Student: A phenylalanine sits among the small and polar residues of a strand on our target, a META domain-containing protein from Pseudomonadota. How does the starting nanobody meet it?

Target sequence: MRALAGALFALSLAACATSAPPPGNVHLAGTSWLRVDDLDANPHGATMSFTAEGASGETGCNRWFSAVTQNGEALRFGNIGTTRRACLTGMQADTERNLLQALRATRYAHYDQDALVLLDEQQTVIARFNAQ

Starting nanobody (VHH): QVKLQESGGGLVQPGESLTLSCAVSVRLSSINLAGWYRQAPGKQREMVASIFSDGITYYLDSVKGRFTVSRDNTKNTVKLQMNSLKPEDTAIYYCNAVKLYRGDYAEYWGQGTQVTVSS

A model of the two together, with the target as the first chain:
């Protein structure tokens, strides 16, 4: 985790001392995620993958992409672009709108067990993703 | 400023193949997403195929299995191999490129190349 200047807890938990997940250590580059808190609305799901340069995925309708800034658990998406095709169903359009709204509102991320949780500035949970 | 120049369009019979090529004026390694859109008369422009810098691709459902997008970083080109062409594929095809900047992105378009599949 390159951006962990304030994440000393991750280093203290790197030892083979416990089975508890390390607090405050969010490693995102190279990871891929499926949004799970809205699957009833869109069974195809929205996805998010991180690279060294940013993030991209499926909205349920289009491909999306964005630059990412991360410092420890602080996470911010830049302006978000999409491939801009018309969605086939209202459900797909709703899934896209809800994902993009969540991405724009994101200020923090952390792991809850194996799930990736996105939080807004008030630290309210706004999206939940499982590893792919 | 990124400039995109398409080539390879033309008139073909149904079932034939064409290869579109897009010359990119900067190192292709600096382009995070490249791809192809098309616009038929009276219709909105639609994404046909996209390829990310890490090689992940995305296709319009109606072309999946027939079209293949690829990047050639050595020649600074993005290609679209179009097989089993149908009259419904008739459109102007546009090359598209996206560069990510800190906090934002820039998007670039070519001028388009006509593909006509006779009926």

Tutor: The structures and binding effects we discuss are all computed predictions, not measurements. Numbering runs sequentially along each chain, with no antibody scheme. That phenylalanine is target F65, and binder L33 in CDR1 and V98 and Y105 in CDR3 gather around it. CDR2 lies against target R63, while the framework meets target T83.

Student: Would you expect the binder replacement Y105T to destabilise the complex?

Tutor: Yes, it is predicted to be greatly destabilised. The tyrosine rests against target F65, N79 and G81, whereas threonine yields no reliable binding arrangement. A short side chain probably cannot cover that patch. The starting sequence remains the working design.

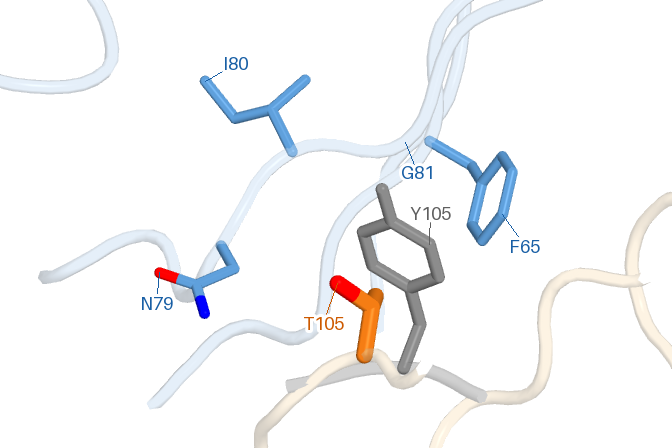
Binder Y105T, with the old side chain in gray, the new one in orange, and target F65, N79, I80 and G81 in blue. In every panel, a dashed line is a polar contact in that particular model; some don't hold up in repeat predictions, and the text doesn't count them.

Student: How would Y105W change the binder's engagement with the target?

Tutor: Predicted engagement is about unchanged. Tryptophan still covers target F65 and G81, and it hydrogen-bonds to the backbone of target N79. The binder shifts, gaining contacts with target N62, R63 and R85 but losing the packing of its Y37 on target T83 and its D104 on target N79. Either aromatic ring seems to serve, and we keep Y105.

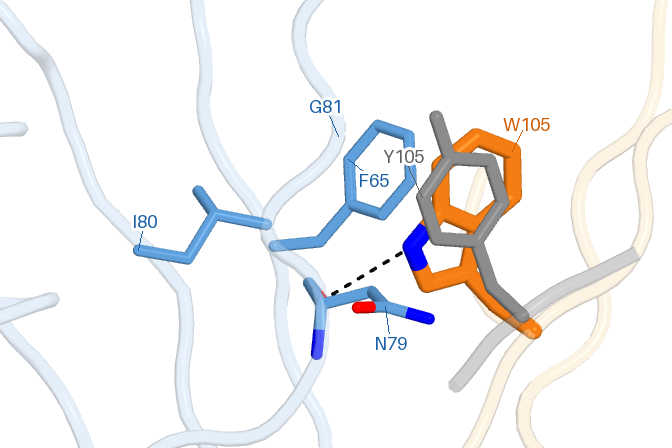
Binder Y105W beside target F65, N79, I80 and G81.

Student: Rate N32Y, in CDR1, as positive, negative or null for affinity.

Tutor: Positive, by prediction. Asparagine only grazes target E53, while tyrosine hydrogen-bonds to the backbone of target A55. Its longer reach probably lets it anchor on that strand. N32Y joins the working design.

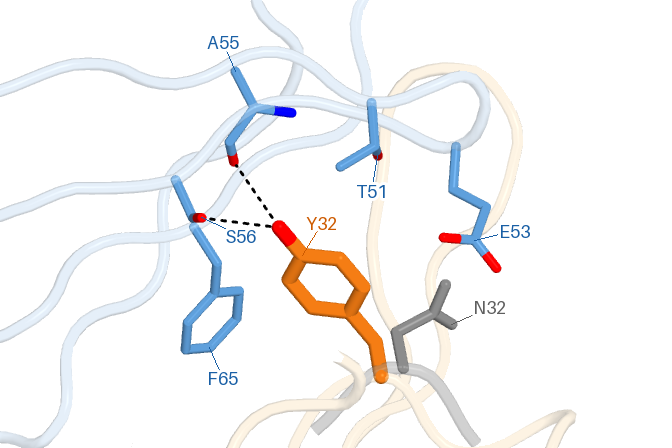
Binder N32Y with target T51, E53, A55, S56 and F65.

Student: Would L100A, in CDR3, destabilise the complex?

Tutor: Yes, severely, in the prediction. Leucine lies against target E53, S66 and A67, and with alanine the binder cannot be placed with confidence. A methyl group is probably too small to fill that space. L100 stays.

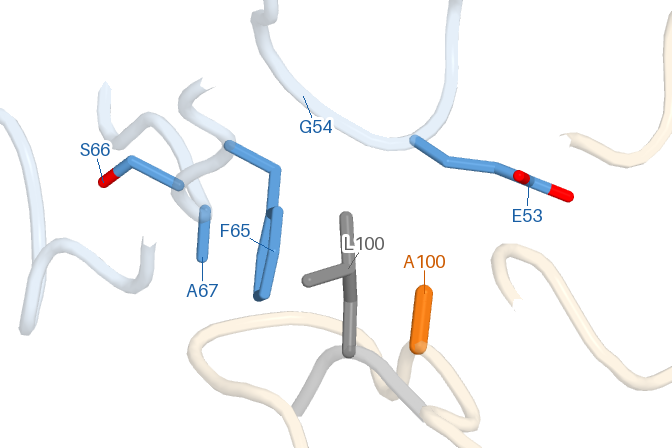
Binder L100A near target E53, S66 and A67.

Student: How would Y32G change engagement?

Tutor: It is expected to weaken engagement sharply. Glycine has no side chain to reach the backbone of target A55, and no dependable pose emerges. Since the original asparagine is tolerated without that bond, added loop flexibility may also matter. We keep Y32.

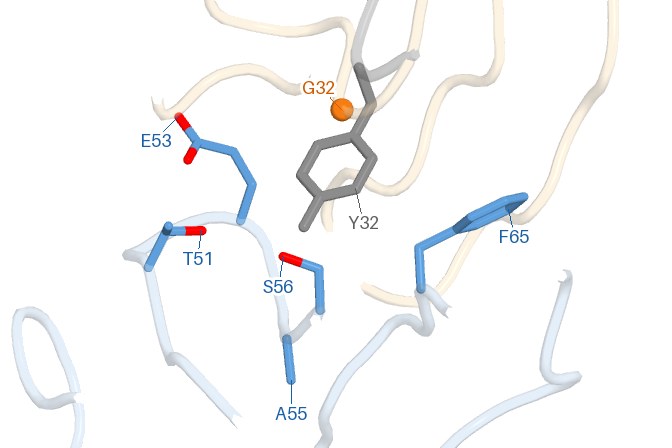
Binder Y32G with target T51, E53, A55, S56 and F65.

Student: How do L33V and V98I together rate for affinity?

Tutor: Positive, the predictions say. Both original residues touch target F65. Afterwards binder I98 still does, while V33 has no consistent contact in this design. Shrinking one side chain and enlarging the other may improve the fit around the ring, but neither can be credited alone. Both are carried forward.

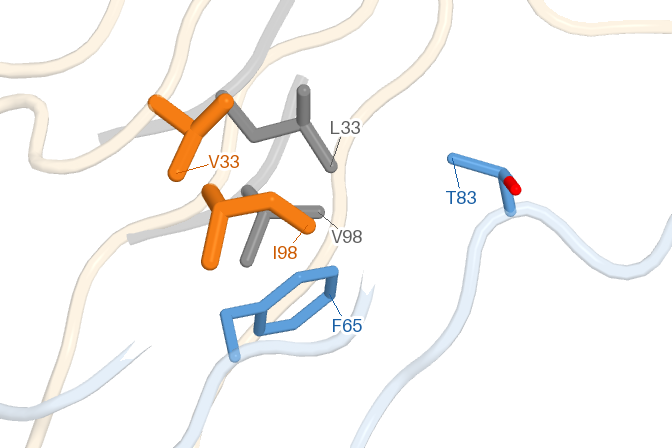
Binder L33V and V98I with target F65 and T83.

Student: Would you expect Y32W with L100V to destabilise the complex?

Tutor: Yes, a large loss of stability is predicted, with no trustworthy pose. In the working design, binder Y32 rests on target E53 and G54 and hydrogen-bonds to target T51 and the backbone of G54 and A55. Binder L100 meets target E53, S66 and A67. Tryptophan lacks the hydroxyl and valine has less reach, so either or both could be responsible. Neither is kept.

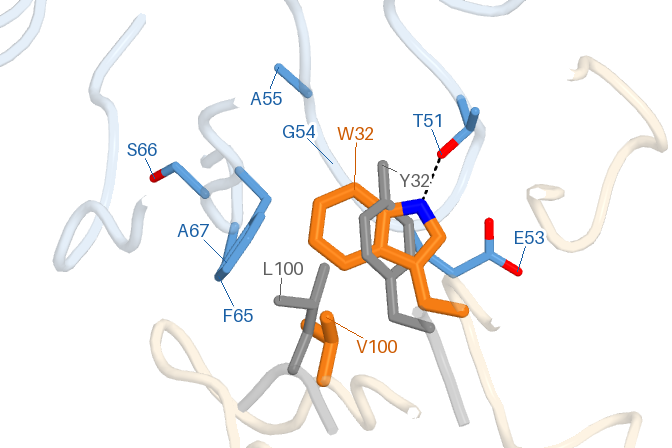
Binder Y32W and L100V near target T51, E53, G54, A55, S66 and A67.

Student: What would I56T, in CDR2, do to engagement?

Tutor: It leaves modelled engagement about the same. Neither side chain holds a lasting contact with the target here, which may be why the change in polarity matters little. I56 stays.

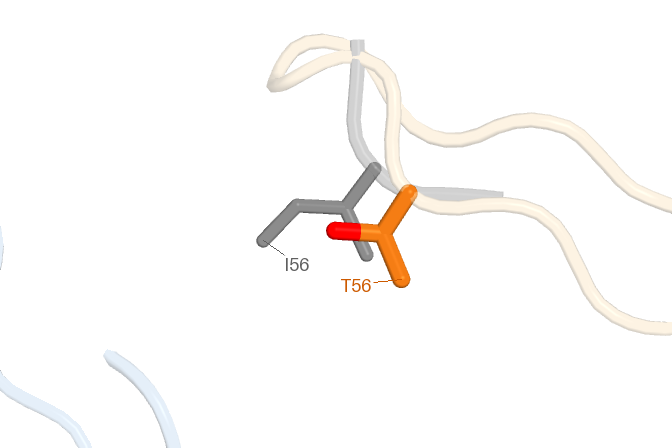
Binder I56T, with no target residue close enough to be drawn.

Student: Is Y58T, also in CDR2, positive, negative or null for affinity?

Tutor: Positive, as computed. Tyrosine lies against target E58 and R63, while threonine keeps only the R63 contact. Binder L100 also loses touch with target E53. These losses do not explain the gain, though the ring is apparently unnecessary. Y58T enters the working design.

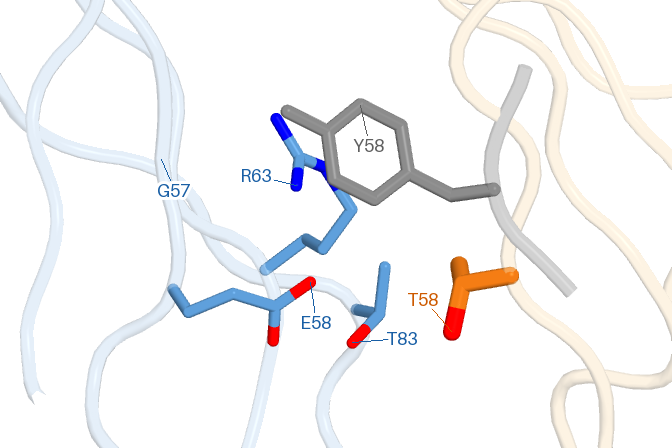
Binder Y58T with target G57, E58, R63 and T83.

Student: Would L100S destabilise the complex?

Tutor: Yes, it is predicted to be far less stable. Leucine now covers target S66 and A67, and serine gives no convincing placement of the binder. As with alanine, the likely problem is lost nonpolar bulk. We retain L100.

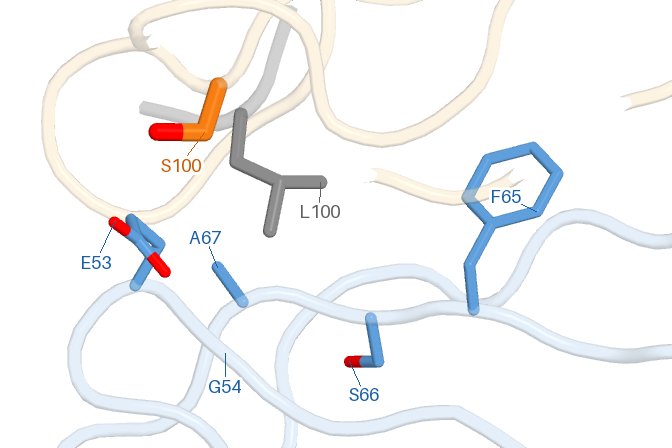
Binder L100S, laid onto the earlier design's pose, near target E53, S66 and A67.

Student: How would T58E together with D104R, in CDR3, change engagement?

Tutor: They greatly weaken predicted engagement. The new glutamate keeps threonine's contact with target R63 and forms a salt bridge with target R85, but it also approaches the negative charge of target E58. Binder D104 packs against and hydrogen-bonds to target N79, whereas arginine merely brushes target A67. The backbone bond between binder G103 and target N79 disappears too, although binder L100 regains target E53. Charge repulsion, the lost hold on N79, or both may outweigh the gains. Neither replacement is kept.

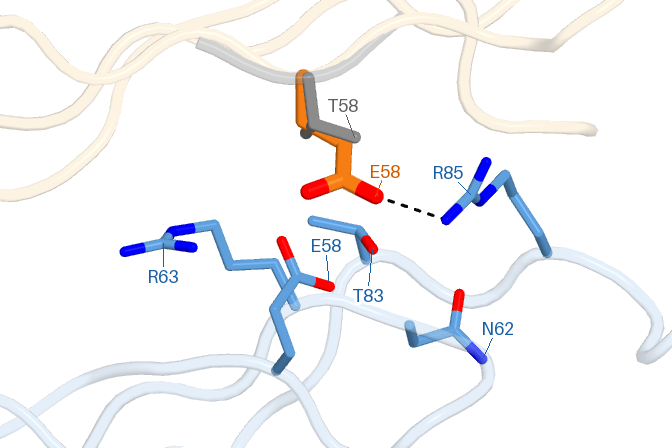
Binder T58E with target E58, N62, R63, T83 and R85.

Student: Rate the CDR3 pair Y101I and G103E for affinity.

Tutor: Positive, according to the prediction. Binder position 101 only skims target A67 with either side chain, and position 103 keeps its backbone hydrogen bond to the backbone of target N79. The contacts do not reveal why the pair helps or which replacement matters. Both join the working design.

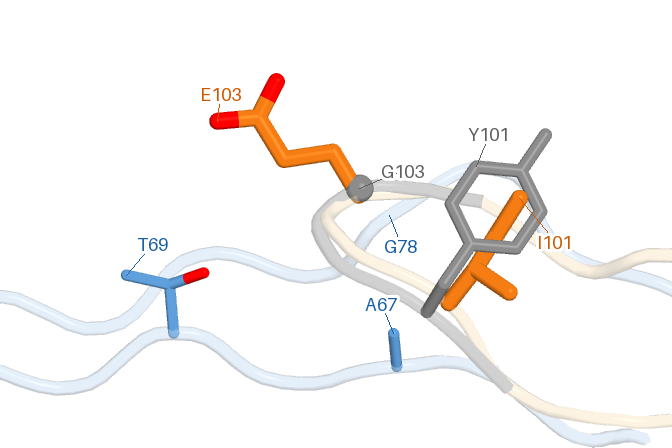
Binder Y101I and G103E near target A67, T69 and G78.

Student: Would you expect Y32A with Y105K to destabilise the complex?

Tutor: Yes, the computed loss is large, and no reliable pose remains. Binder Y32 spans target E53 through S56 and touches F65, with its hydrogen bond to the A55 backbone. Binder Y105 covers target F65, N79 and G81. Alanine and lysine probably cannot replace those broad rings, though their effects cannot be separated here. Both tyrosines stay.

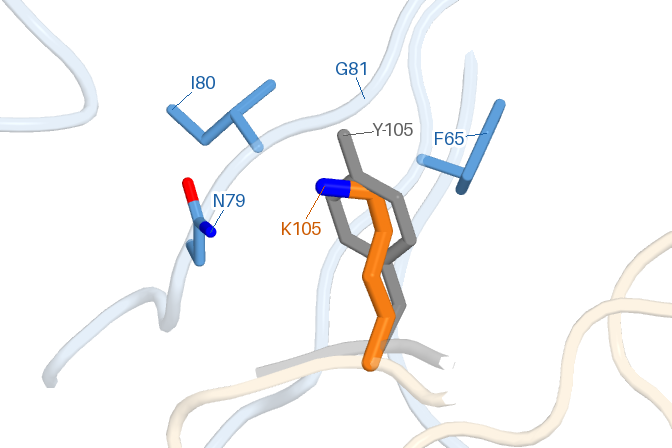
Binder Y105K beside target F65, N79, I80 and G81.

Student: How would E103N change engagement?

Tutor: Expected engagement stays much the same. Asparagine preserves the backbone bond with target N79 and adds a hydrogen bond to target T69, without clear benefit. That suggests the negative charge is not essential here. The working design keeps E103.

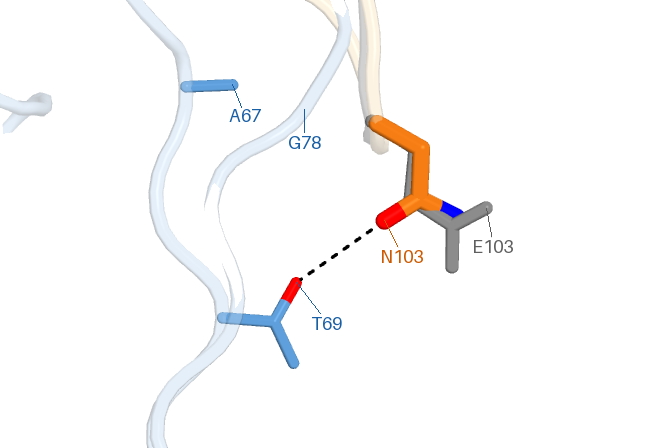
Binder E103N near target A67, T69 and G78.

Student: Is E107I, in CDR3, positive, negative or null for affinity?

Tutor: Negative, by prediction. Glutamate forms a salt bridge with target R84, while isoleucine finds no steady partner. Binder F52 also loses contact with target T83, and binder L100 picks up target E53. Losing the charge pair is the likeliest cause, and E107 stays.

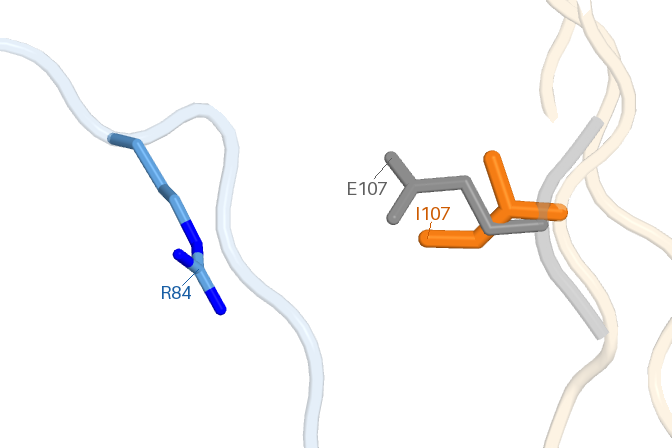
Binder E107I with target R84.

Student: Would I56Q destabilise the complex?

Tutor: No, predicted stability stays about the same. In the current working design, binder I56 leans on target R63, and glutamine does likewise. That contact seems not to need a strictly nonpolar side chain. We keep I56.

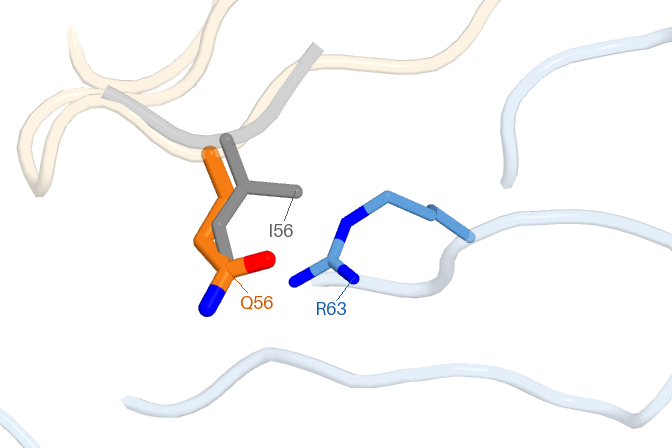
Binder I56Q with target R63.

Student: Which design comes out best overall?

Tutor: The one carrying N32Y, L33V, Y58T, V98I, Y101I and G103E. It is predicted to bind far better than the starting nanobody, and its interface is modelled with confidence.

Final sequence: QVKLQESGGGLVQPGESLTLSCAVSVRLSSIYVAGWYRQAPGKQREMVASIFSDGITTYLDSVKGRFTVSRDNTKNTVKLQMNSLKPEDTAIYYCNAIKLIREDYAEYWGQGTQVTVSS

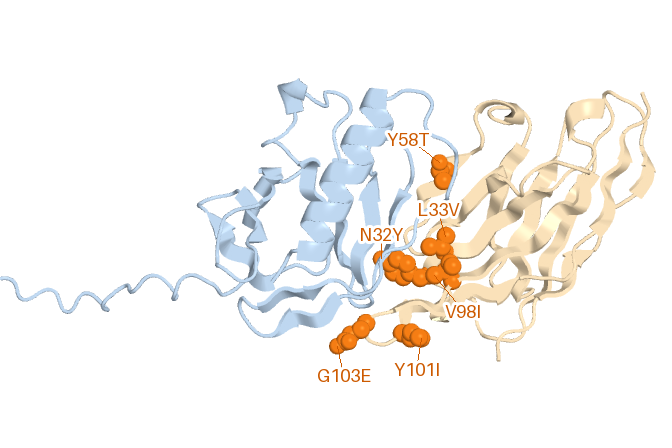
The whole final complex, with the target in pale blue, the binder in pale orange, and side chains that differ from the start as orange spheres.

Student: What does this target want from a binder?

Tutor: The predictions favor aromatic and nonpolar side chains around target F65. On the binder, that means tyrosine at 32, also reaching the backbone of target A55, tyrosine or tryptophan at 105, and V33 with I98 as a pair. Beside them, binder L100 covers target S66 and A67.

They also favor keeping the surrounding polar contacts: binder E107 with target R84, and binder D104 and the backbone of 103 with target N79. In the final model, the framework adds a hydrogen bond from Y37 to the backbone of target T83 and a salt bridge from D61 to target R85. Near target R63, threonine is preferred to tyrosine at binder 58, while binder 56 tolerates polar replacements. Binder I101 and E103 are favored together, with asparagine about as good at 103.

The predictions argue against small side chains at binder 100 or 105, glycine at 32, and a nonpolar replacement for the acid at 107. They also disfavor Y32W with L100V, Y32A with Y105K, and T58E with D104R, each judged only as a pair.